Q: What surface of the target does the binder cover?

A: The target is a CRM domain-containing protein. The binder, an antibody Fv, covers a stretch of helix and nearby loops, where acidic side chains mingle with small nonpolar patches. All structures and binding effects here are model predictions, so experiments might show something different.

Q: Here are the sequences, with the antibody numbered sequentially along each chain.

Target: MSDLTSKQRAHLRGLAHPLKPTVHIGKEGVTDAAVDNLLETLAGSELVKVRVLEAAPQSAKATAHALAAKVADAVVIQVMGRNVTLYRPDPDEPEIRLPR

Starting design: VH: EVKLHQSGAELVNPGASVKISCKAPGYTITGTFIEWVKQRPGHGLEWIGEISPEIDKANYNEKFKDKATFTADTSSNTAYMQLSSLTSDDSAVYYCAKKNIRYWGQGTTVTVSS VL: DIELTQSPSSMYASLGERVTITCKASQDIYGALNWFQQKPGKSPKTLIYHTDNLADGVPSRFSGSGSGQDYSLIISSLEFEDMGIYYCLQKQIGSATFGGGTKLELK

Computed backbone of the complex, before any changes:
Amino acid sequence: MSDLTSKQRAHLRGLAHPLKPTVHIGKEGVTDAAVDNLLETLAGSELVKVRVLEAAPQSAKATAHALAAKVADAVVIQVMGRNVTLYRPDPDEPEIRLPR
Amino acid sequence: EVKLHQSGAELVNPGASVKISCKAPGYTITGTFIEWVKQRPGHGLEWIGEISPEIDKANYNEKFKDKATFTADTSSNTAYMQLSSLTSDDSAVYYCAKKNIRYWGQGTTVTVSS
Amino acid sequence: DIELTQSPSSMYASLGERVTITCKASQDIYGALNWFQQKPGKSPKTLIYHTDNLADGVPSRFSGSGSGQDYSLIISSLEFEDMGIYYCLQKQIGSATFGGGTKLELK
Repeated sequence: MSDLTSKQRAHLRGLAHPLKPTVHIGKEGVTDAAVDNLLETLAGSELVKVRVLEAAPQSAKATAHALAAKVADAVVIQVMGRNVTLYRPDPDEPEIRLPR
Repeated sequence: EVKLHQSGAELVNPGASVKISCKAPGYTITGTFIEWVKQRPGHGLEWIGEISPEIDKANYNEKFKDKATFTADTSSNTAYMQLSSLTSDDSAVYYCAKKNIRYWGQGTTVTVSS
Repeated sequence: DIELTQSPSSMYASLGERVTITCKASQDIYGALNWFQQKPGKSPKTLIYHTDNLADGVPSRFSGSGSGQDYSLIISSLEFEDMGIYYCLQKQIGSATFGGGTKLELK
């Protein structure tokens, strides 16, 4: 999954643009509870937007990598301001169809 | 195409319990919720709840919190729903579903004898 | 809880007719609405997921539209095999609601 092409990443960024953040990272940072919340959200969607609140102990970029390291097969697609977009496709039947 | 396979029909006594299984042959159950749905003959569809096997978390419709219990066995790639304290109102067809109720099982008929 | 009001509850239509079934949510569901068809004795079959995505193997005469609280299923030209009961569904994590159903019968 980390082998996404530039074209595929651009496609995913386009799909992510209208998404609202459904996971928030605050002053506690990337906790086990935050990772569980992200995993639950990923069970419902292959693309998830995470909001890194001003109180968070790390930058949005550092937070993005911390989250991706704790969630198997999740890929950071974009970090834009305080918003992080993560992608984790269903390994058996991806819902999002990627360009070739 | 994702195919969900459920255990067979059950005829049970009032007050008993029944456990329905749901498998996705060729697919894993861990990446998305497994959903459970009830349909009584000639009635509409009711969402019972869901389980994320990956984090072992279940969300239940309030109406069914005291009736249904979800479990999952990732080693056998099988999700389960147990219905307890059965009454005639529990006689129905029960479905499992996957990917935000996009893929459906074939249904399991539960009949509670009078 | 999110309620779905599906209309009509039943209808008659002629072959070749354009059929529209509607589903209204009690609050914004952000496009998280699916449409299903069910024939007697069979499990539901997904037609449309997330507002307007046609499921694999579903004929192109089926389409979906909507946003916010208001959603529609459209059959552009009714065929004999389209008879059955149609349901809408809103699905969010920890919450799902089905519409009451629409029985579609040949006139």

The first trial puts threonine in place of heavy-chain Ile55. What happens?

A: Ile55, in CDR-H2, rests against Leu39 and Glu40 of the target helix. The predicted effect is negative. No reliable pose emerges, but a smaller, polar side chain probably covers that patch less well.

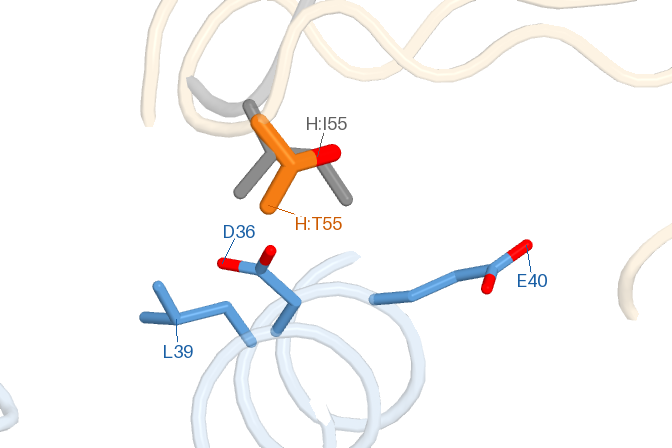
Threonine in place of heavy-chain Ile55 near target Asp36, Leu39 and Glu40, with the old side chain gray, the new one orange and target residues blue. The close-ups each come from a single predicted structure, whose polar contacts are dashed; a bond that most other predictions lack is treated as absent in the text.

Q: And histidine in place of heavy-chain Ile55?

A: This replaces the same contact with target Leu39 and Glu40. The variant ranks far worse. Its placement is uncertain, though a flat, polar ring may fit poorly where a branched hydrocarbon sits.

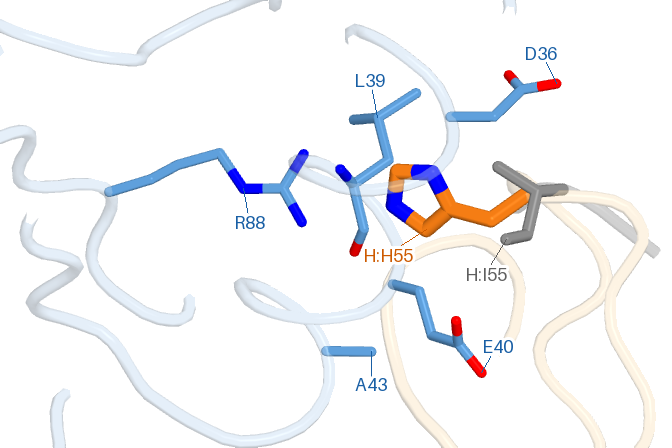
Histidine in place of heavy-chain Ile55, overlaid on the earlier pose, near target Leu39 and Glu40.

Q: What about lysine in place of heavy-chain Phe33, with tyrosine in place of heavy-chain Asn100?

A: Phe33, in CDR-H1, lies against target Glu40 and Ala43, while Asn100, in CDR-H3, hydrogen-bonds to the backbone of target Gly44. The pair is predicted to weaken binding. Without a trustworthy pose or separate variants, neither mutation can be singled out.

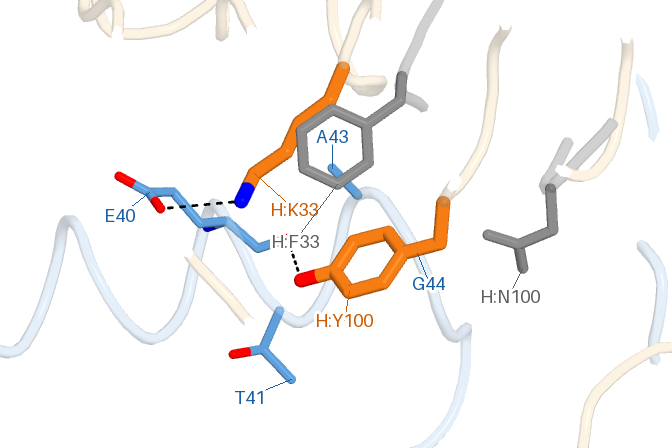
Lysine in place of heavy-chain Phe33 and tyrosine in place of Asn100, near target Glu40, Ala43 and Gly44.

Q: How does arginine in place of heavy-chain Gly31 fare?

A: This CDR-H1 glycine only grazes target Leu42, Ala43 and Arg88. Predicted affinity increases, and the variant becomes the working design. Arginine forms a salt bridge with target Asp73 and lies along Arg88. That reach apparently outweighs the neighboring positive charge and the loss of a hydrogen bond from heavy-chain Thr28 to target Asp92.

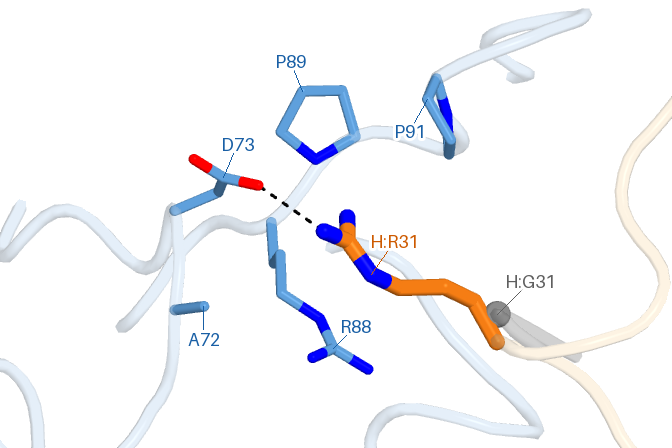
Arginine in place of heavy-chain Gly31, near target Asp73 and Arg88.

Q: And serine in place of heavy-chain Arg31?

A: Arg31 supplies those contacts with target Asp73 and Arg88. With serine, the design is much less likely to bind, by the model. The pose is unresolved, but a short, neutral side chain presumably cannot replace the salt bridge.

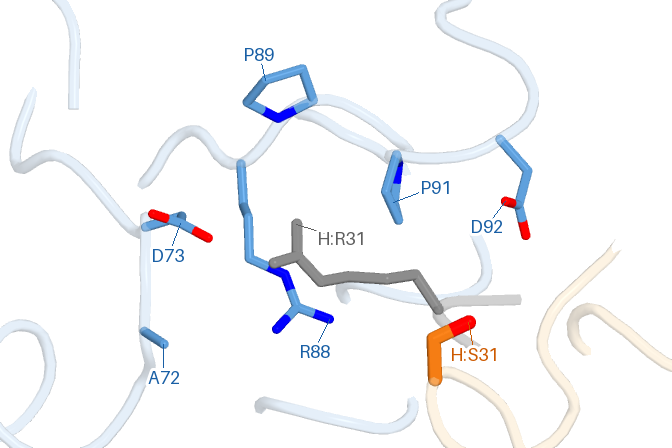
Serine in place of heavy-chain Arg31, near target Asp73 and Arg88.

Q: What about histidine in place of both heavy-chain Ile55 and Lys99?

A: Ile55 covers target Leu39 and Glu40. Lys99, in CDR-H3, pairs with target Asp90, touches Glu95 and hydrogen-bonds to the Glu93 backbone. This trial ranks worse. His55 keeps the helix contacts and adds Asp36, but His99 merely touches Asp90, and heavy-chain Arg102 loses its salt bridge to target Glu95. Weaker charge pairing may contribute, although His55 is already unfavorable alone.

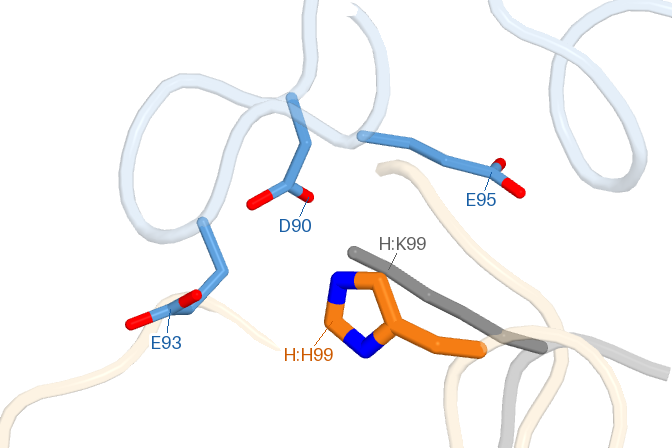
Histidine in place of heavy-chain Lys99, near target Asp90, Glu93 and Glu95.

Q: What does phenylalanine in place of light-chain Leu33 do?

A: Leu33, in CDR-L1, has no lasting contact with the target. The predicted effect is positive, so the mutation joins Arg31 in the working design. Phenylalanine makes no lasting contact either, leaving the gain unexplained by the interface.

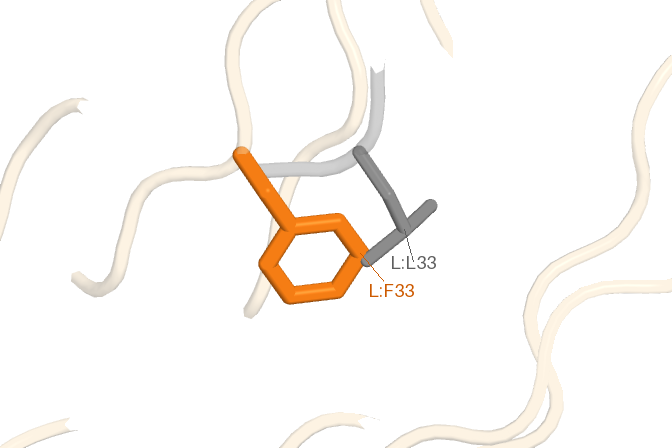
Phenylalanine in place of light-chain Leu33, with no target residue close enough to draw.

Q: Next is glutamate in place of heavy-chain Arg31, with lysine in place of light-chain His50.

A: Arg31 pairs with target Asp73, and His50, in CDR-L2, hydrogen-bonds to target Glu95. Predicted affinity decreases sharply. Lys50 forms a salt bridge with Glu95 and Glu31 forms one with target Arg88, but Glu31 also brings negative charge close to Asp73. That repulsion is a plausible cause, though the mutations are not separated.

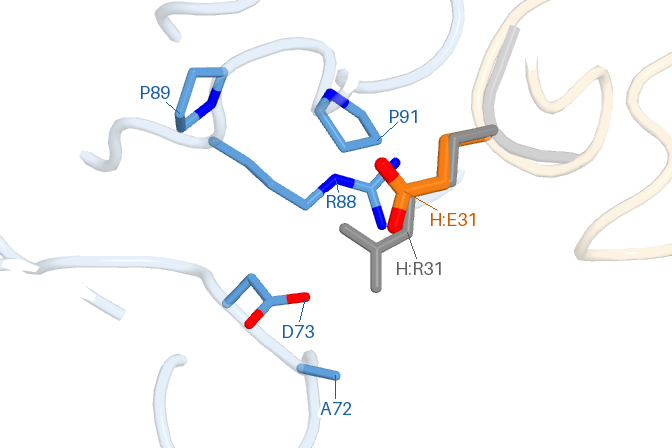
Glutamate in place of heavy-chain Arg31, near target Asp73 and Arg88.

Q: And glycine in place of heavy-chain Asn100?

A: Asn100 provides the hydrogen bond to the target's Gly44 backbone. The mutation is predicted to weaken binding greatly. Glycine holds no stable contact, so the loss likely reflects the missing bond and perhaps a floppier loop.

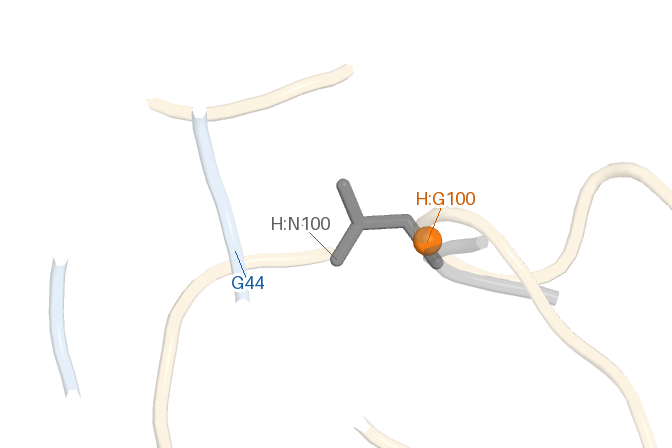
Glycine in place of heavy-chain Asn100, near target Gly44.

Q: What about isoleucine in place of heavy-chain Thr28, with aspartate in place of heavy-chain Phe33?

A: Thr28 bonds through its backbone to target Asp92, and Phe33 covers target Glu40 and Ala43. Together the mutations rank far worse. There is no dependable pose to inspect. Exchanging a ring for an acid beside Glu40 looks costly, but isoleucine may share the blame.

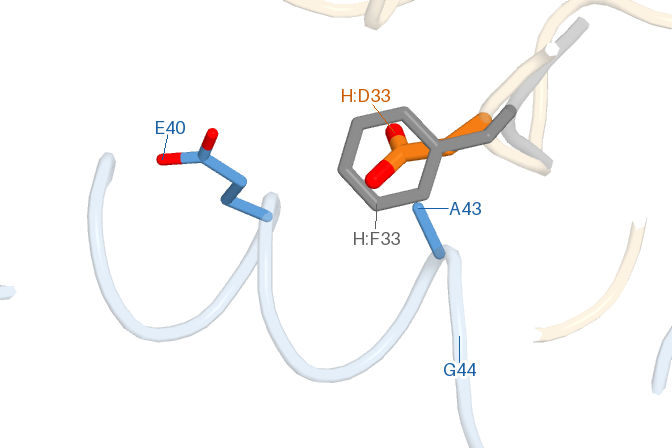
Aspartate in place of heavy-chain Phe33, near target Glu40, Ala43 and Gly44.

Q: And histidine in place of heavy-chain Gly26, with arginine in place of light-chain Ile93?

A: Gly26 just brushes target Asp92, while Ile93, in CDR-L3, sits against target Glu40 and Thr41. The predicted effect is strongly negative. The model cannot place this variant with confidence, so the cause is unclear. Offering arginine to an acidic surface is evidently no guarantee.

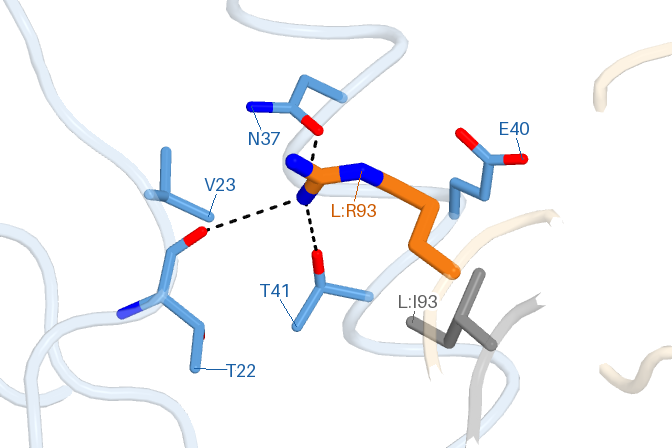
Arginine in place of light-chain Ile93, near target Glu40 and Thr41.

Q: How about isoleucine in place of heavy-chain Ser52, with methionine in place of light-chain Tyr49?

A: Ser52, in CDR-H2, hardly reaches target Ala43, and the framework residue Tyr49 has no persistent target contact. The pair is predicted to strengthen binding, and both enter the working design. Ile52 nestles against target Glu40 and Ala43, while Met49 stays off the target. Heavy-chain Tyr27 gains contact with target Glu93 as heavy-chain Tyr103 loses its hydrogen bond there. Fuller coverage of the helix could explain the gain, but neither mutation is tested alone.

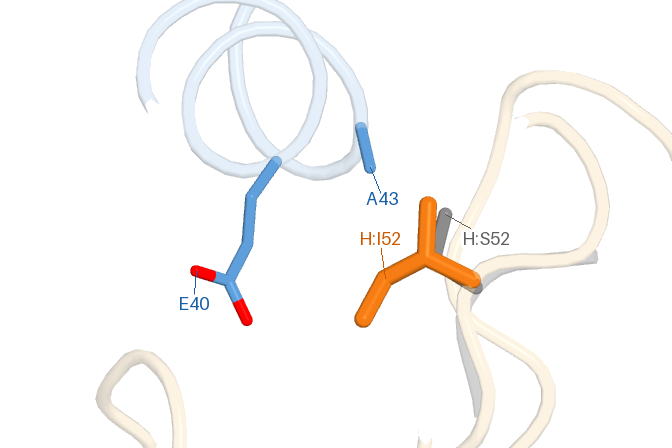
Isoleucine in place of heavy-chain Ser52, near target Glu40 and Ala43.

Q: What about leucine in place of heavy-chain Gly26, with aspartate in place of heavy-chain Glu54?

A: Gly26 skims target Asp92. Glu54, in CDR-H2, touches target Leu39 and forms a salt bridge with Arg88. By the model, this variant is far less likely to bind. Neither new residue keeps a target contact. Aspartate may be too short to reach Arg88, and losing glycine could also strain CDR-H1.

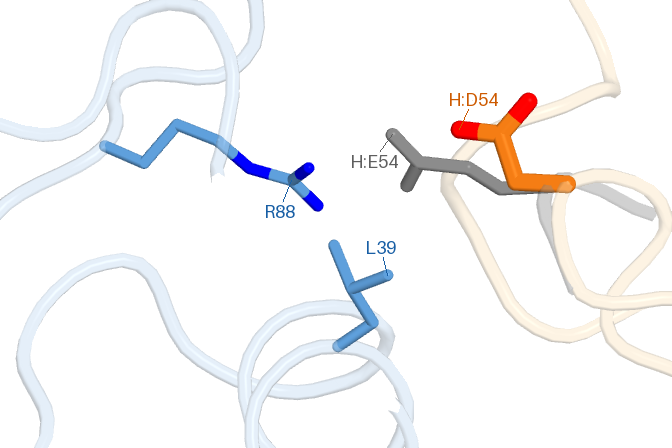
Aspartate in place of heavy-chain Glu54, near target Leu39 and Arg88.

Q: And leucine in place of heavy-chain Ile55?

A: Ile55 now touches target Asp36, Leu39 and Glu40. Predicted affinity decreases. Leucine touches the same residues, while heavy-chain Tyr27 loses contact with target Glu93. Since threonine and histidine also fall short, the site seems to want both isoleucine's shape and its hydrophobicity.

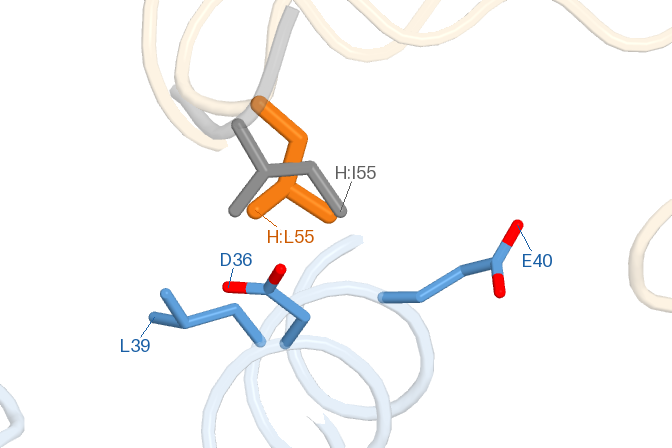
Leucine in place of heavy-chain Ile55, near target Asp36, Leu39 and Glu40.

Q: What about leucine in place of both heavy-chain Phe33 and Ile52?

A: Both lie against target Glu40 and Ala43, and Phe33 also reaches Gly44. The variant ranks worse. Leu33 retains only Ala43, Leu52 shifts to Leu39 and Glu40, and heavy-chain Ile55 loses its hold on Leu39 and Glu40. These side chains appear to fit as a group, so hydrophobicity alone may not suffice.

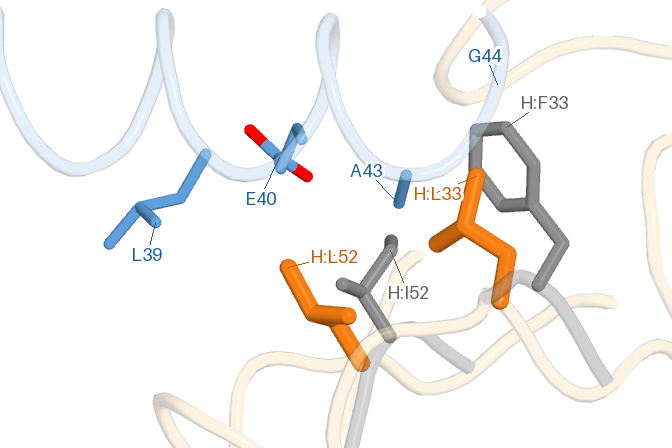
Leucine in place of heavy-chain Phe33 and Ile52, near target Leu39, Glu40, Ala43 and Gly44.

Q: And tyrosine in place of heavy-chain Phe33?

A: Phe33 spans target Glu40, Ala43 and Gly44. The predicted effect is negative. Tyrosine keeps those contacts and adds a hydrogen bond to the Glu40 backbone. Around target Glu93, heavy-chain Val2 and Tyr27 lose contact while Tyr103 regains its bond. Accommodating the hydroxyl may shift the binder or cost more than the new bonds repay.

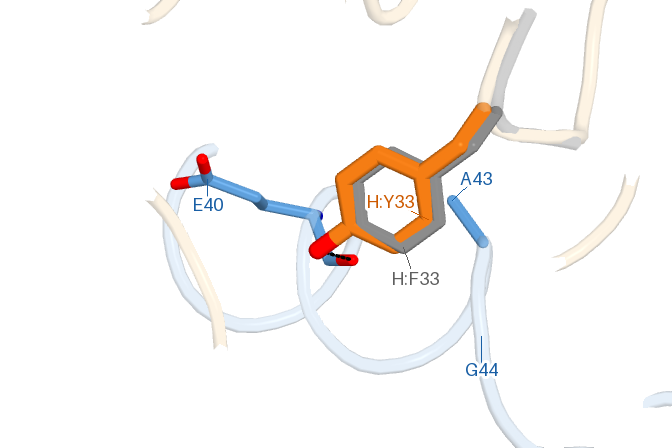
Tyrosine in place of heavy-chain Phe33, near target Glu40, Ala43 and Gly44.

Q: What about tryptophan in place of heavy-chain Phe33?

A: The ring being replaced covers the same stretch, from target Glu40 to Gly44. Predicted affinity decreases steeply. Tryptophan also bonds to the Glu40 backbone, but it loses Gly44, and heavy-chain Ile52 no longer touches Glu40. The larger ring probably crowds a space suited to phenylalanine.

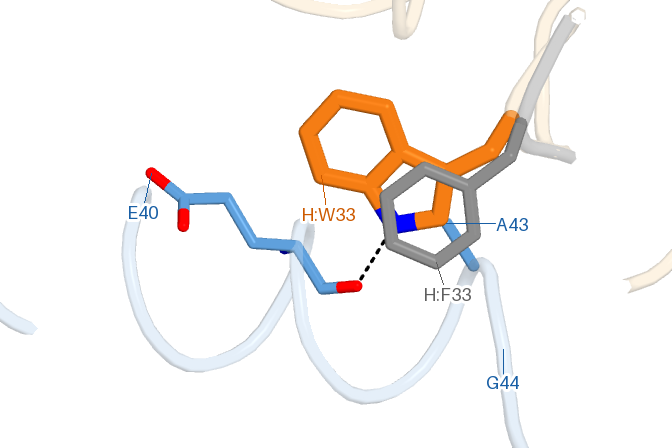
Tryptophan in place of heavy-chain Phe33, near target Glu40, Ala43 and Gly44.

Q: And histidine in place of heavy-chain Thr28?

A: Thr28 uses its backbone to hydrogen-bond with target Asp92. The variant ranks about the same, and the working design stays as it is. Histidine preserves that bond and adds a side-chain bond to Asp92, which may bring little because water competes for it.

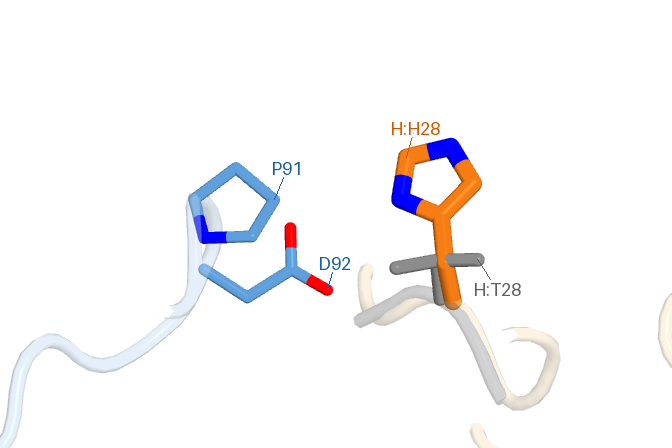
Histidine in place of heavy-chain Thr28, near target Pro91 and Asp92.

Q: Which design comes out best overall?

A: It carries heavy-chain Arg31 and Ile52 with light-chain Phe33 and Met49. It ranks far better than the start, and its predicted interface is confident.

Final design: VH: EVKLHQSGAELVNPGASVKISCKAPGYTITRTFIEWVKQRPGHGLEWIGEIIPEIDKANYNEKFKDKATFTADTSSNTAYMQLSSLTSDDSAVYYCAKKNIRYWGQGTTVTVSS VL: DIELTQSPSSMYASLGERVTITCKASQDIYGAFNWFQQKPGKSPKTLIMHTDNLADGVPSRFSGSGSGQDYSLIISSLEFEDMGIYYCLQKQIGSATFGGGTKLELK

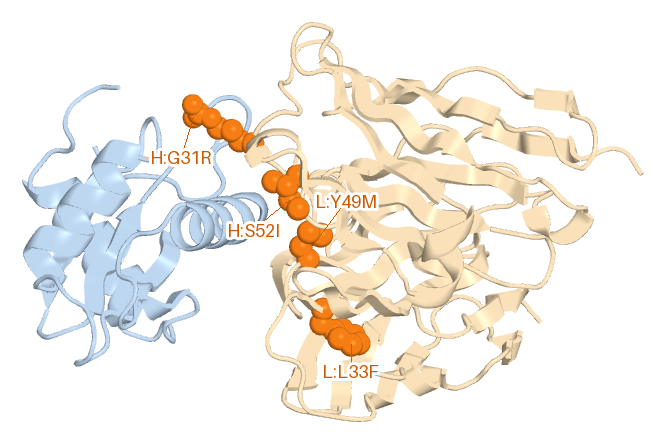
The whole final complex, with the target pale blue, the binder pale orange and side chains that differ from the start as orange spheres.

Q: What does this target want from a binder?

A: On the target helix around Leu39, Glu40 and Ala43, the predictions favor closely fitted nonpolar side chains: heavy-chain Phe33 and Ile55, and probably heavy-chain Ile52 and light-chain Ile93. Heavy-chain Lys57 and Asn59 add polar contacts to target Glu40, though neither is varied, and heavy-chain Asn100 is favored for its bond to the target's Gly44 backbone.

In the target loops, they favor long side chains of complementary charge. The clearest case is heavy-chain Arg31 facing Asp73. Heavy-chain Glu54 facing Arg88 and Lys99 facing Asp90 fit the pattern, on evidence from paired mutations only.

The predictions argue against shortening those charged side chains, making heavy-chain position 31 acidic, enlarging heavy-chain Phe33, or replacing heavy-chain Ile55, even with leucine. They also suggest that an extra hydrogen bond is a poor reason to disturb a snug fit.